Q: Which surface of the target does this binder cover?

A: The antibody Fv covers a helix and the neighboring strands of a bacterial N-acetylmuramoyl-L-alanine amidase, a hydrophobic patch bordered by charged residues. The structures are modeled, so every effect on binding is a prediction rather than a measurement.

Q: The target sequence is: MIPKRETTERVVVHFTGNGEEDMDSIRAEHEARGLPEVGFHFFIDAEGKLFMGRHQSRVGAHHPEFDAISIGVCVIGDRFFLNEEQELAMILLMDKLRADYPQAEKVNYVYRQPTG

The starting binder is: VH: EVQLVESGGGLVQPGGSLRLSCAASGFTLSNSFMNWVRQAPGKGLEWVSYIMGSGGYIYYADSVKGRFTISRDNAKNSLYLQMNSLRAEDTAVYYCARLELVSVPGYAMVHWGQGTLVTVSS VL: DIQLTQSPSSLSASVGDRVTITCQASQDIRSRLNWYQQKPGKAPKLLIYDAKSLHTGVPSRFSGSGSGTDFTFTISSLQPEDIATYYCQQYRYLRPLTFGGGTKVEIK

Here is the predicted structure of the unmutated complex.
Amino acid sequence: MIPKRETTERVVVHFTGNGEEDMDSIRAEHEARGLPEVGFHFFIDAEGKLFMGRHQSRVGAHHPEFDAISIGVCVIGDRFFLNEEQELAMILLMDKLRADYPQAEKVNYVYRQPTG
Amino acid sequence: EVQLVESGGGLVQPGGSLRLSCAASGFTLSNSFMNWVRQAPGKGLEWVSYIMGSGGYIYYADSVKGRFTISRDNAKNSLYLQMNSLRAEDTAVYYCARLELVSVPGYAMVHWGQGTLVTVSS
Amino acid sequence: DIQLTQSPSSLSASVGDRVTITCQASQDIRSRLNWYQQKPGKAPKLLIYDAKSLHTGVPSRFSGSGSGTDFTFTISSLQPEDIATYYCQQYRYLRPLTFGGGTKVEIK
Repeated sequence: MIPKRETTERVVVHFTGNGEEDMDSIRAEHEARGLPEVGFHFFIDAEGKLFMGRHQSRVGAHHPEFDAISIGVCVIGDRFFLNEEQELAMILLMDKLRADYPQAEKVNYVYRQPTG
Repeated sequence: EVQLVESGGGLVQPGGSLRLSCAASGFTLSNSFMNWVRQAPGKGLEWVSYIMGSGGYIYYADSVKGRFTISRDNAKNSLYLQMNSLRAEDTAVYYCARLELVSVPGYAMVHWGQGTLVTVSS
Repeated sequence: DIQLTQSPSSLSASVGDRVTITCQASQDIRSRLNWYQQKPGKAPKLLIYDAKSLHTGVPSRFSGSGSGTDFTFTISSLQPEDIATYYCQQYRYLRPLTFGGGTKVEIK
């Protein structure tokens, strides 16, 4: 059983960039690494649709430093070229996460490096 | 408990100005997707403007562009609508409403204020 | 701009009747359509989100269906407290957000 987080201090938003990754390829990569389920808590796909991944109460597997204290969000796209639907999804997801986790005041924006 | 309370409506002459306020409680307004929606007497709902997210992205309906300004004051957790160059067709009840993630993947205006009446008449 | 055309603009029905309201979008909005109820003198209230999902606390006699451009809202058995105007609202396109023109429902 994946442990629950004791505190949530930040959100880490991971962008795939201009690559060909999607939710299915990322799930497959995480399964190939032996993870019991996908390491991100939420996804925003290329069309701006929001999906759940790992349950938001559980320790993630998306950032070696912050897994135990953060929510991981994976965005299929480039941080600076998101479409309007992706921007909406991001804003509303962050609004929800702020309500769920008032202590998560910090947000990190990183580009995902697919290493397999 | 999320609450939204509008104020500042009243009677104003054409060409005049009025500032509406929406006091928010139970959530942090500065990171939210906040809307003004108006309803002329006996008519339907018309979206007016939004300000969204911590970056403060703003958009206006064409009918109000250049005349209305949406803003917020994070210290007071309040949303504002500055209305200038008012016209008779701006007569309406004005609501503030929060667009929210209801459940993945659905978004909606879940919380509304009770509205404030603006009457533009000579 | 996306036009949302609601039909009918008004209707009268008896308690217990099935009531159906349609909303047609001028462009594909996927499932990004909501239904609100507004009683006289009150603010709108969310009933249905994401075309067909029932908001918490909303009675099960209310339902929604459709995707793309054609959407339907149904009250399976009209009750006296359902006297209201019903609005669809799309949120696929944010510039601007748009509402349908409304459907006024009355009891005979």

How are residues named?

A: HC and LC mark the binder's heavy and light chains, and unprefixed residues are the target's. Numbering is sequential along each chain.

Q: HC M52 starts against I91, HC V104 against F42, L50, F51 and M52, and HC P105 against K49. Would HC M52F, HC V104I and HC P105N together make binding worse or better?

A: Far better, by prediction, and this becomes the working design. HC F52 lies against E87 and L88, HC I104 keeps the valine's partners, HC N105 only grazes L50, and HC Y57 gains E84 and E87. Larger hydrophobic side chains may fill the interface better, though no single replacement can take the credit.

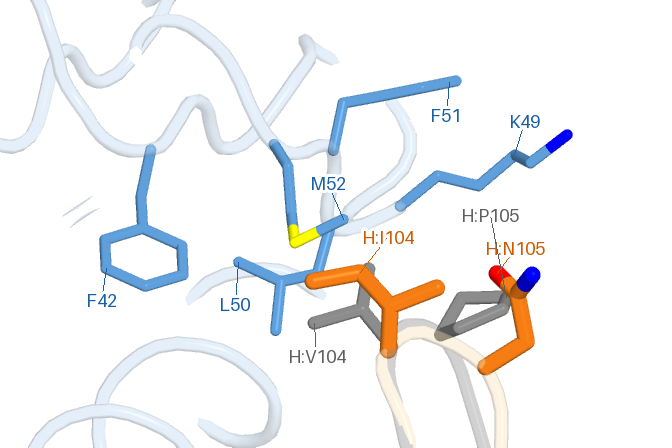
HC V104I and HC P105N, with old side chains gray, new ones orange, and target F42, K49, L50, F51 and M52 blue. Only one of the repeated predictions is pictured each time, with dashes for its possible hydrogen bonds; some don't hold up in repeat predictions, and the text doesn't count them.

Q: HC L101 sits among L50, L92, L93 and K96. Would HC L101I tighten or loosen the grip?

A: Loosen it, in the model. Isoleucine keeps those partners except L93, and HC S32 loses its hydrogen bond to D95. Branching nearer the backbone may suit this spot less well.

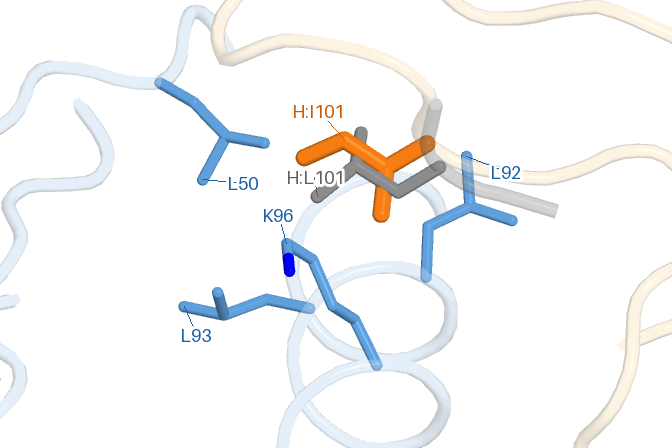
HC L101I beside L50, L92, L93 and K96.

Q: HC F52 contacts E87 and L88, HC G53 skims E87 and I91, and HC Y107 covers L88 and L92. How do HC F52V, HC G53R and HC Y107T affect affinity?

A: Predicted affinity decreases sharply, and no reliable bound arrangement emerges. Shrinking two aromatics could strip cover from the helix, while arginine may crowd the glycine's space.

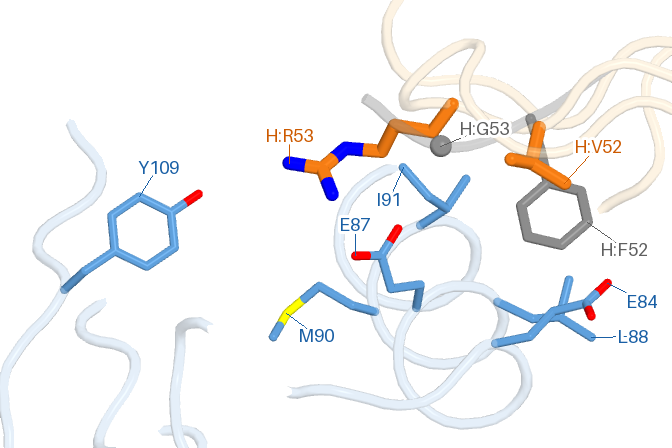
HC F52V and HC G53R laid onto the earlier pose, near E84, E87, L88 and I91.

Q: HC S32 hydrogen-bonds to D95, HC G53 lies near E87 and I91, and HC Y57 rests on E84 and E87. Would HC S32E, HC G53K and HC Y57R raise or lower binding?

A: Lower it greatly, most likely. The model cannot place this variant with confidence. Glutamate may be repelled by D95, and the new positive charges evidently do not rescue the combination, despite the acids nearby.

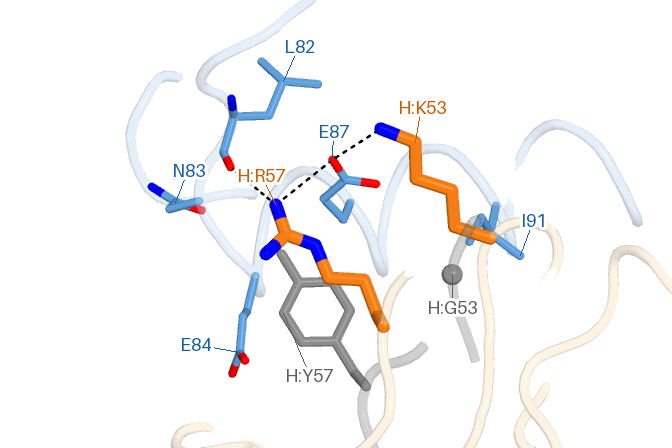
HC Y57R and HC G53K with L82, N83, E84, E87 and I91.

Q: HC S32 bonds to D95, HC F33 touches L88, and HC Y107 touches L88 and L92. Would HC S32T, HC F33V and HC Y107L make binding worse or better?

A: Neither, by prediction, so the working design stays. HC T32 only brushes I91 and D95, HC V33 meets L88 and L92, and HC L107 keeps L92. HC F52 gains I91 and HC Y57 hydrogen-bonds to E87, but HC I104 loses M52 and HC E100 nears the like-charged D95. Gains and losses may cancel.

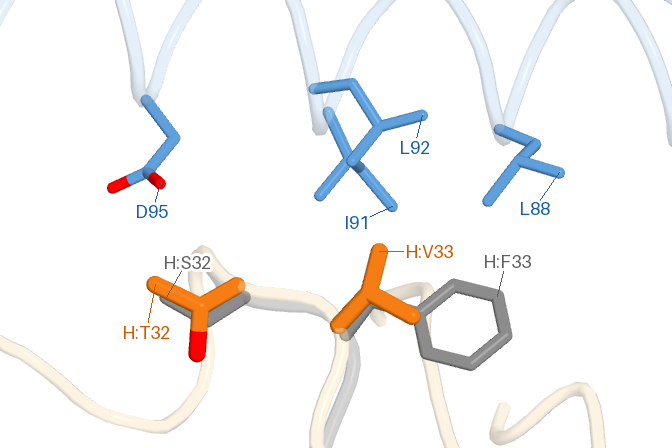
HC F33V and HC S32T beside L88, I91, L92 and D95.

Q: What about HC S32W, HC Y50T and HC I104V? The serine bonds to D95, the tyrosine grazes E84, and the isoleucine covers F42, L50, F51 and M52. Does the grip tighten or loosen?

A: It is predicted to loosen greatly, with no dependable pose. Valine reaches those same partners in the starting design, so bulky tryptophan or the lost tyrosine seems more suspect, although neither is isolated.

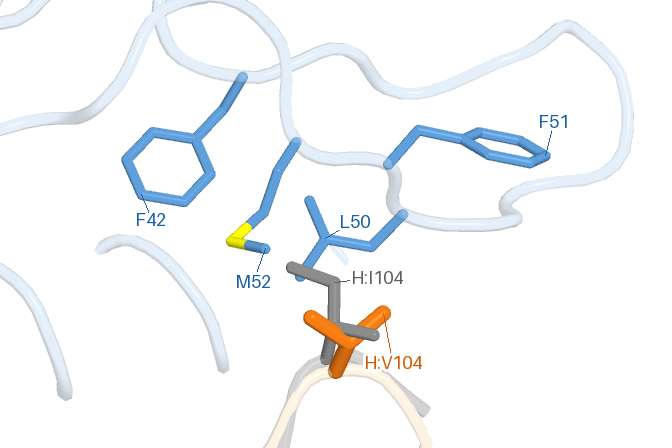
HC I104V laid onto the earlier pose, with F42, L50, F51 and M52.

Q: HC Y50 and HC S54 lightly touch E84 and E87 respectively, and LC R95 forms a salt bridge with E84. What do HC Y50T, HC S54P and LC R95P do to affinity?

A: Computed affinity falls steeply. None of the new residues holds a steady contact, the binder shifts, HC F52 leaves L88, and HC Y57 leaves E84 and E87. Besides the lost charge pair, the prolines may distort their loops.

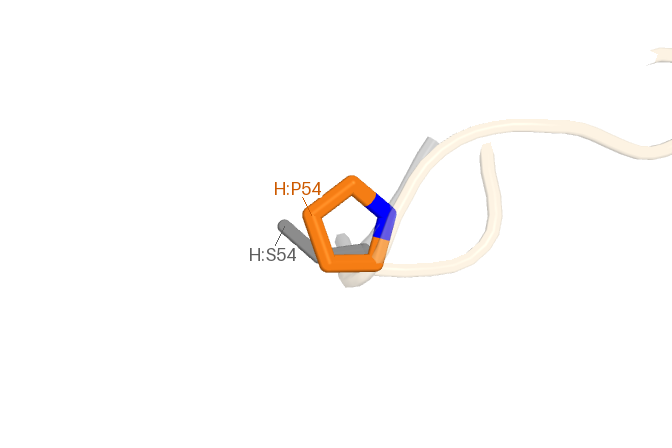
HC S54P, with the old binder laid onto the new pose and no target residue near enough to draw.

Q: LC L94, in the third light-chain binding loop, touches L88. Relative to the working design, would LC L94F raise or lower binding?

A: Raise it, the prediction says, and this becomes the working design. LC F94 spans E84, E87, L88 and I91, with a backbone hydrogen bond to E84. The pose shifts, bringing HC F33 onto I91 and L92 and moving HC F52 from L88 to I91. The ring's broader coverage of the helix plausibly outweighs losing the HC S32 bond to D95 and the HC Y57 contact with E84.

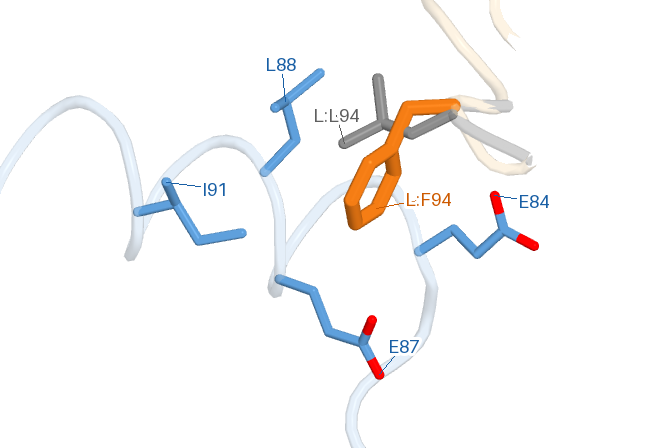
LC L94F with E84, E87, L88 and I91, the old binder laid onto the new pose.

Q: HC I104 covers F42, L50, F51 and M52, LC R30 pairs with E47 and E85, and LC R92 pairs with E85. Would HC I104V, LC R30K and LC R92G make binding worse or better?

A: Far worse in the model, which finds no trustworthy placement. Glycine removes a charge facing E85, and lysine may not bridge two acids as arginine's broad tip can. The smaller valine could also contribute.

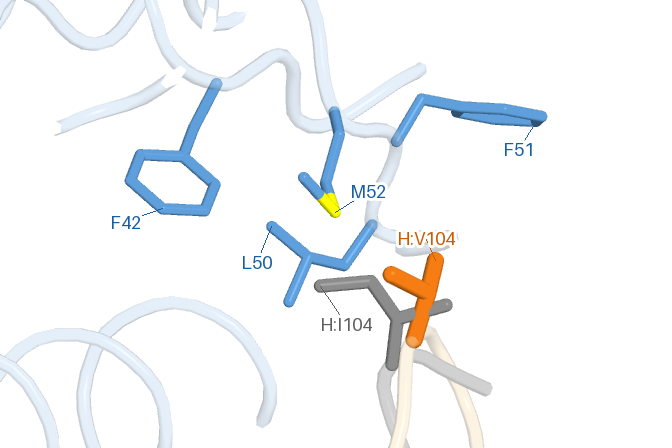
HC I104V beside F42, L50, F51 and M52.

Q: HC F52 now rests on I91, HC L99 on L92, and LC R92 pairs with E85. Would HC F52I, HC L99G and LC R92N tighten or loosen the grip?

A: Loosen it severely, by prediction, leaving the pose uncertain. Glycine removes a hydrophobic side chain and may make its loop floppier, while neutral asparagine cannot form a salt bridge. Losing the ring may matter too.

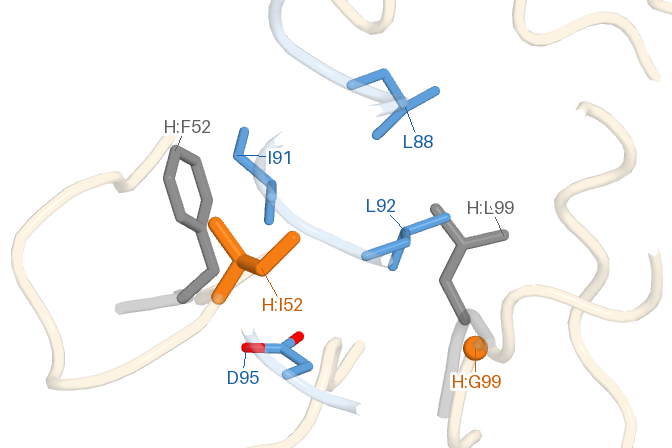
HC F52I and HC L99G laid onto the earlier pose, with L88, I91, L92 and D95.

Q: LC R32 bonds to the E47 backbone and pairs with E85, LC F94 spans E84, E87, L88 and I91, and LC R95 now pairs with E87. How do LC R32Y, LC F94L and LC R95G affect affinity?

A: Expected affinity drops sharply, and no convincing complex forms. The variant undoes the favorable phenylalanine replacement and removes positive charges from an acidic edge, losses that probably compound.

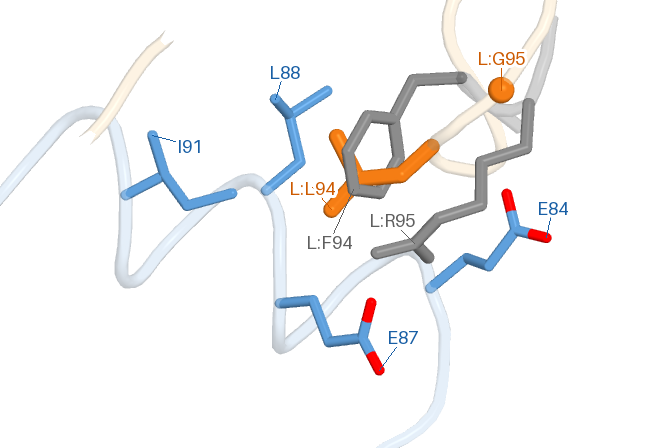
LC F94L and LC R95G laid onto the earlier pose, with E84, E87, L88 and I91.

Q: HC Y107 lies over L88, A89 and L92. Would HC Y107N be expected to raise or lower binding?

A: Lower it, most likely. Asparagine scarcely reaches L92 and the modeled pose moves. HC F33 loses I91 and L92, HC F52 trades I91 for E84 and L88, and HC S32 regains D95. A short polar side chain seems poorly matched to this hydrophobic patch.

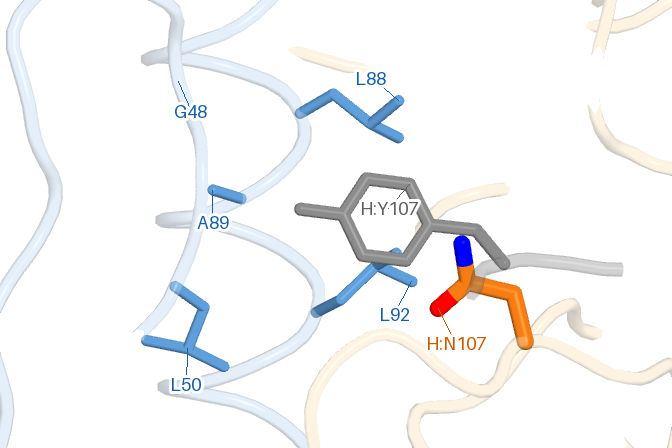
HC Y107N with G48, L50, L88, A89 and L92.

Q: HC F33 covers L88, I91 and L92, with a backbone hydrogen bond to D95. HC I104 sits on the strands, and HC Y107 on L88, A89 and L92. Would HC F33V, HC I104Y and HC Y107N make binding worse or better?

A: Worse, as modeled. HC V33 keeps the hydrophobic partners without the bond, and HC N107 touches only L92. HC Y104 retains F42 but reaches Q56, L93, K96 and L97, hydrogen-bonding to D100. In the shifted pose, LC R30 loses its E47 salt bridge. The new contacts apparently fail to repay the losses.

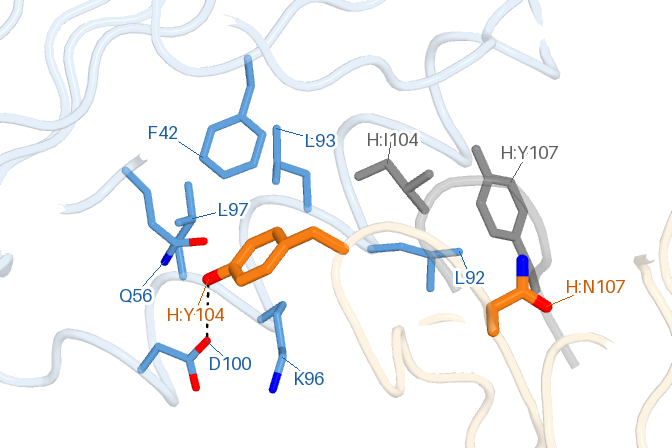
HC I104Y and HC Y107N with F42, Q56, L92, L93, K96, L97 and D100.

Q: HC S32 now just brushes D95, HC G53 has no stable partner, and LC R92 pairs with E85. Would HC S32L, HC G53A and LC R92K tighten or loosen the grip?

A: Loosen it greatly, the model suggests. HC L32 meets D95 and HC A53 skims E87 and I91, but LC K92 holds no lasting contact. LC R30 packs less and HC Y107 loses L88, though LC R95 gains a salt bridge to E84. Charge alone may not substitute for arginine's reach, but the heavy-chain replacements could share the blame.

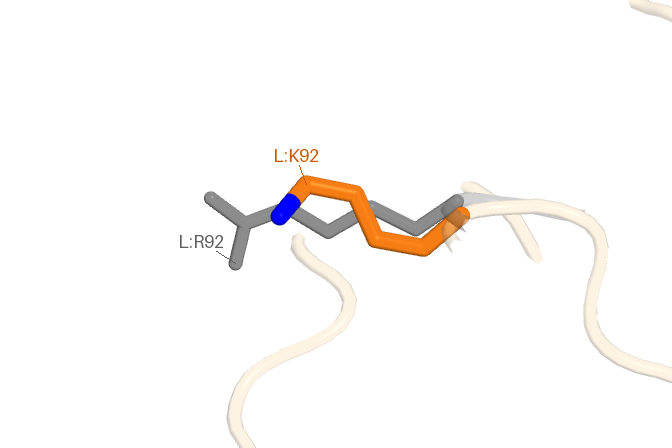
LC R92K, with the old binder laid onto the new pose and no target residue close enough to show.

Q: HC L101 rests against L50 and K96. What does HC L101P do to affinity?

A: Predicted affinity decreases greatly, with no credible pose. Proline has less reach and restricts the backbone, so it probably disturbs the third heavy-chain loop, which contacts both helix and strands.

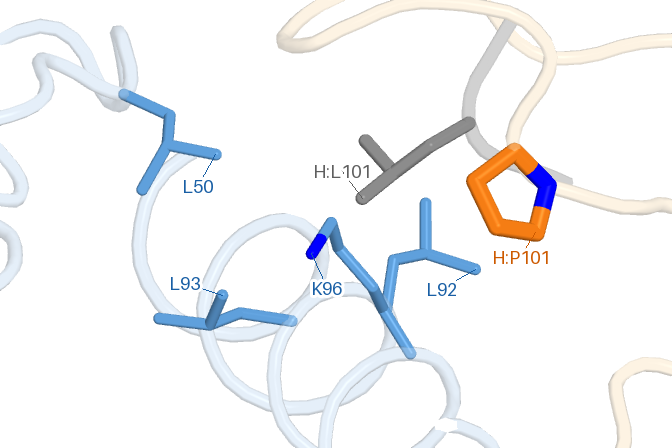
HC L101P with L50, L92, L93 and K96.

Q: LC F94 contacts E84, E87, L88 and I91. Would LC F94T raise or lower binding?

A: Lower it a great deal, by prediction. Threonine merely grazes L88. HC F33 loses I91 and L92 and HC F52 loses I91, while older contacts return, including HC S32 with D95. This suggests that the ring also helps seat the heavy chain.

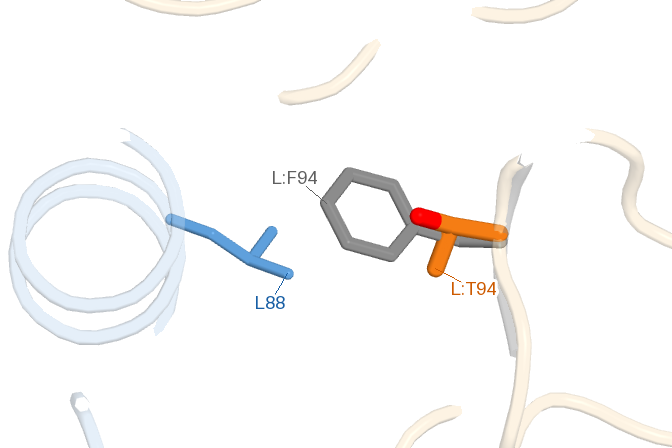
LC F94T beside L88, the old binder laid onto the new pose.

Q: Which design comes out best overall?

A: The one carrying HC M52F, HC V104I, HC P105N and LC L94F. It is predicted to bind far better than the start, with a confidently modeled interface.

Its sequence is: VH: EVQLVESGGGLVQPGGSLRLSCAASGFTLSNSFMNWVRQAPGKGLEWVSYIFGSGGYIYYADSVKGRFTISRDNAKNSLYLQMNSLRAEDTAVYYCARLELVSINGYAMVHWGQGTLVTVSS VL: DIQLTQSPSSLSASVGDRVTITCQASQDIRSRLNWYQQKPGKAPKLLIYDAKSLHTGVPSRFSGSGSGTDFTFTISSLQPEDIATYYCQQYRYFRPLTFGGGTKVEIK

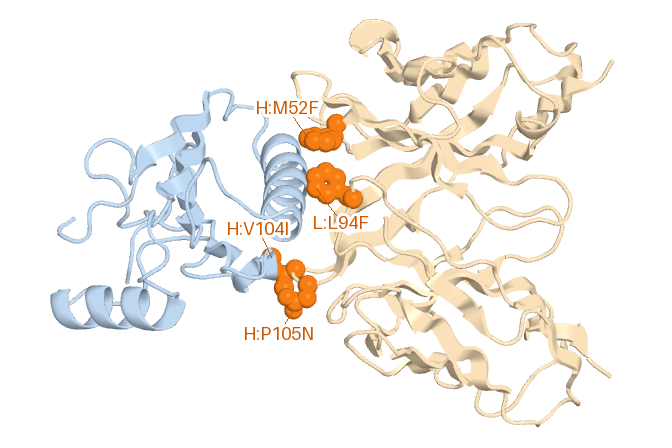
The whole final complex, with the target pale blue, the binder pale orange and side chains that differ from the start as orange spheres.

Q: What does this target want from a binder?

A: The predictions favor broad hydrophobic cover over L88, I91 and L92, supplied by LC F94, HC F33, HC F52, HC L99 and HC Y107. Single replacements give the clearest evidence: phenylalanine over leucine or threonine at LC 94, leucine over isoleucine or proline at HC 101, and tyrosine over asparagine at HC 107. Leucine at HC 107 and valine at HC 33 are tolerated in one combination. On the strands, the favored design puts isoleucine at HC 104.

Along the acidic edge of E47, E85 and E87, the predictions favor keeping LC R30, LC R32, LC R92 and LC R95, though that evidence comes from combined replacements. They discourage small polar residues over the hydrophobic patch and, less certainly, new loop prolines or large side chains at HC 32 and HC 53.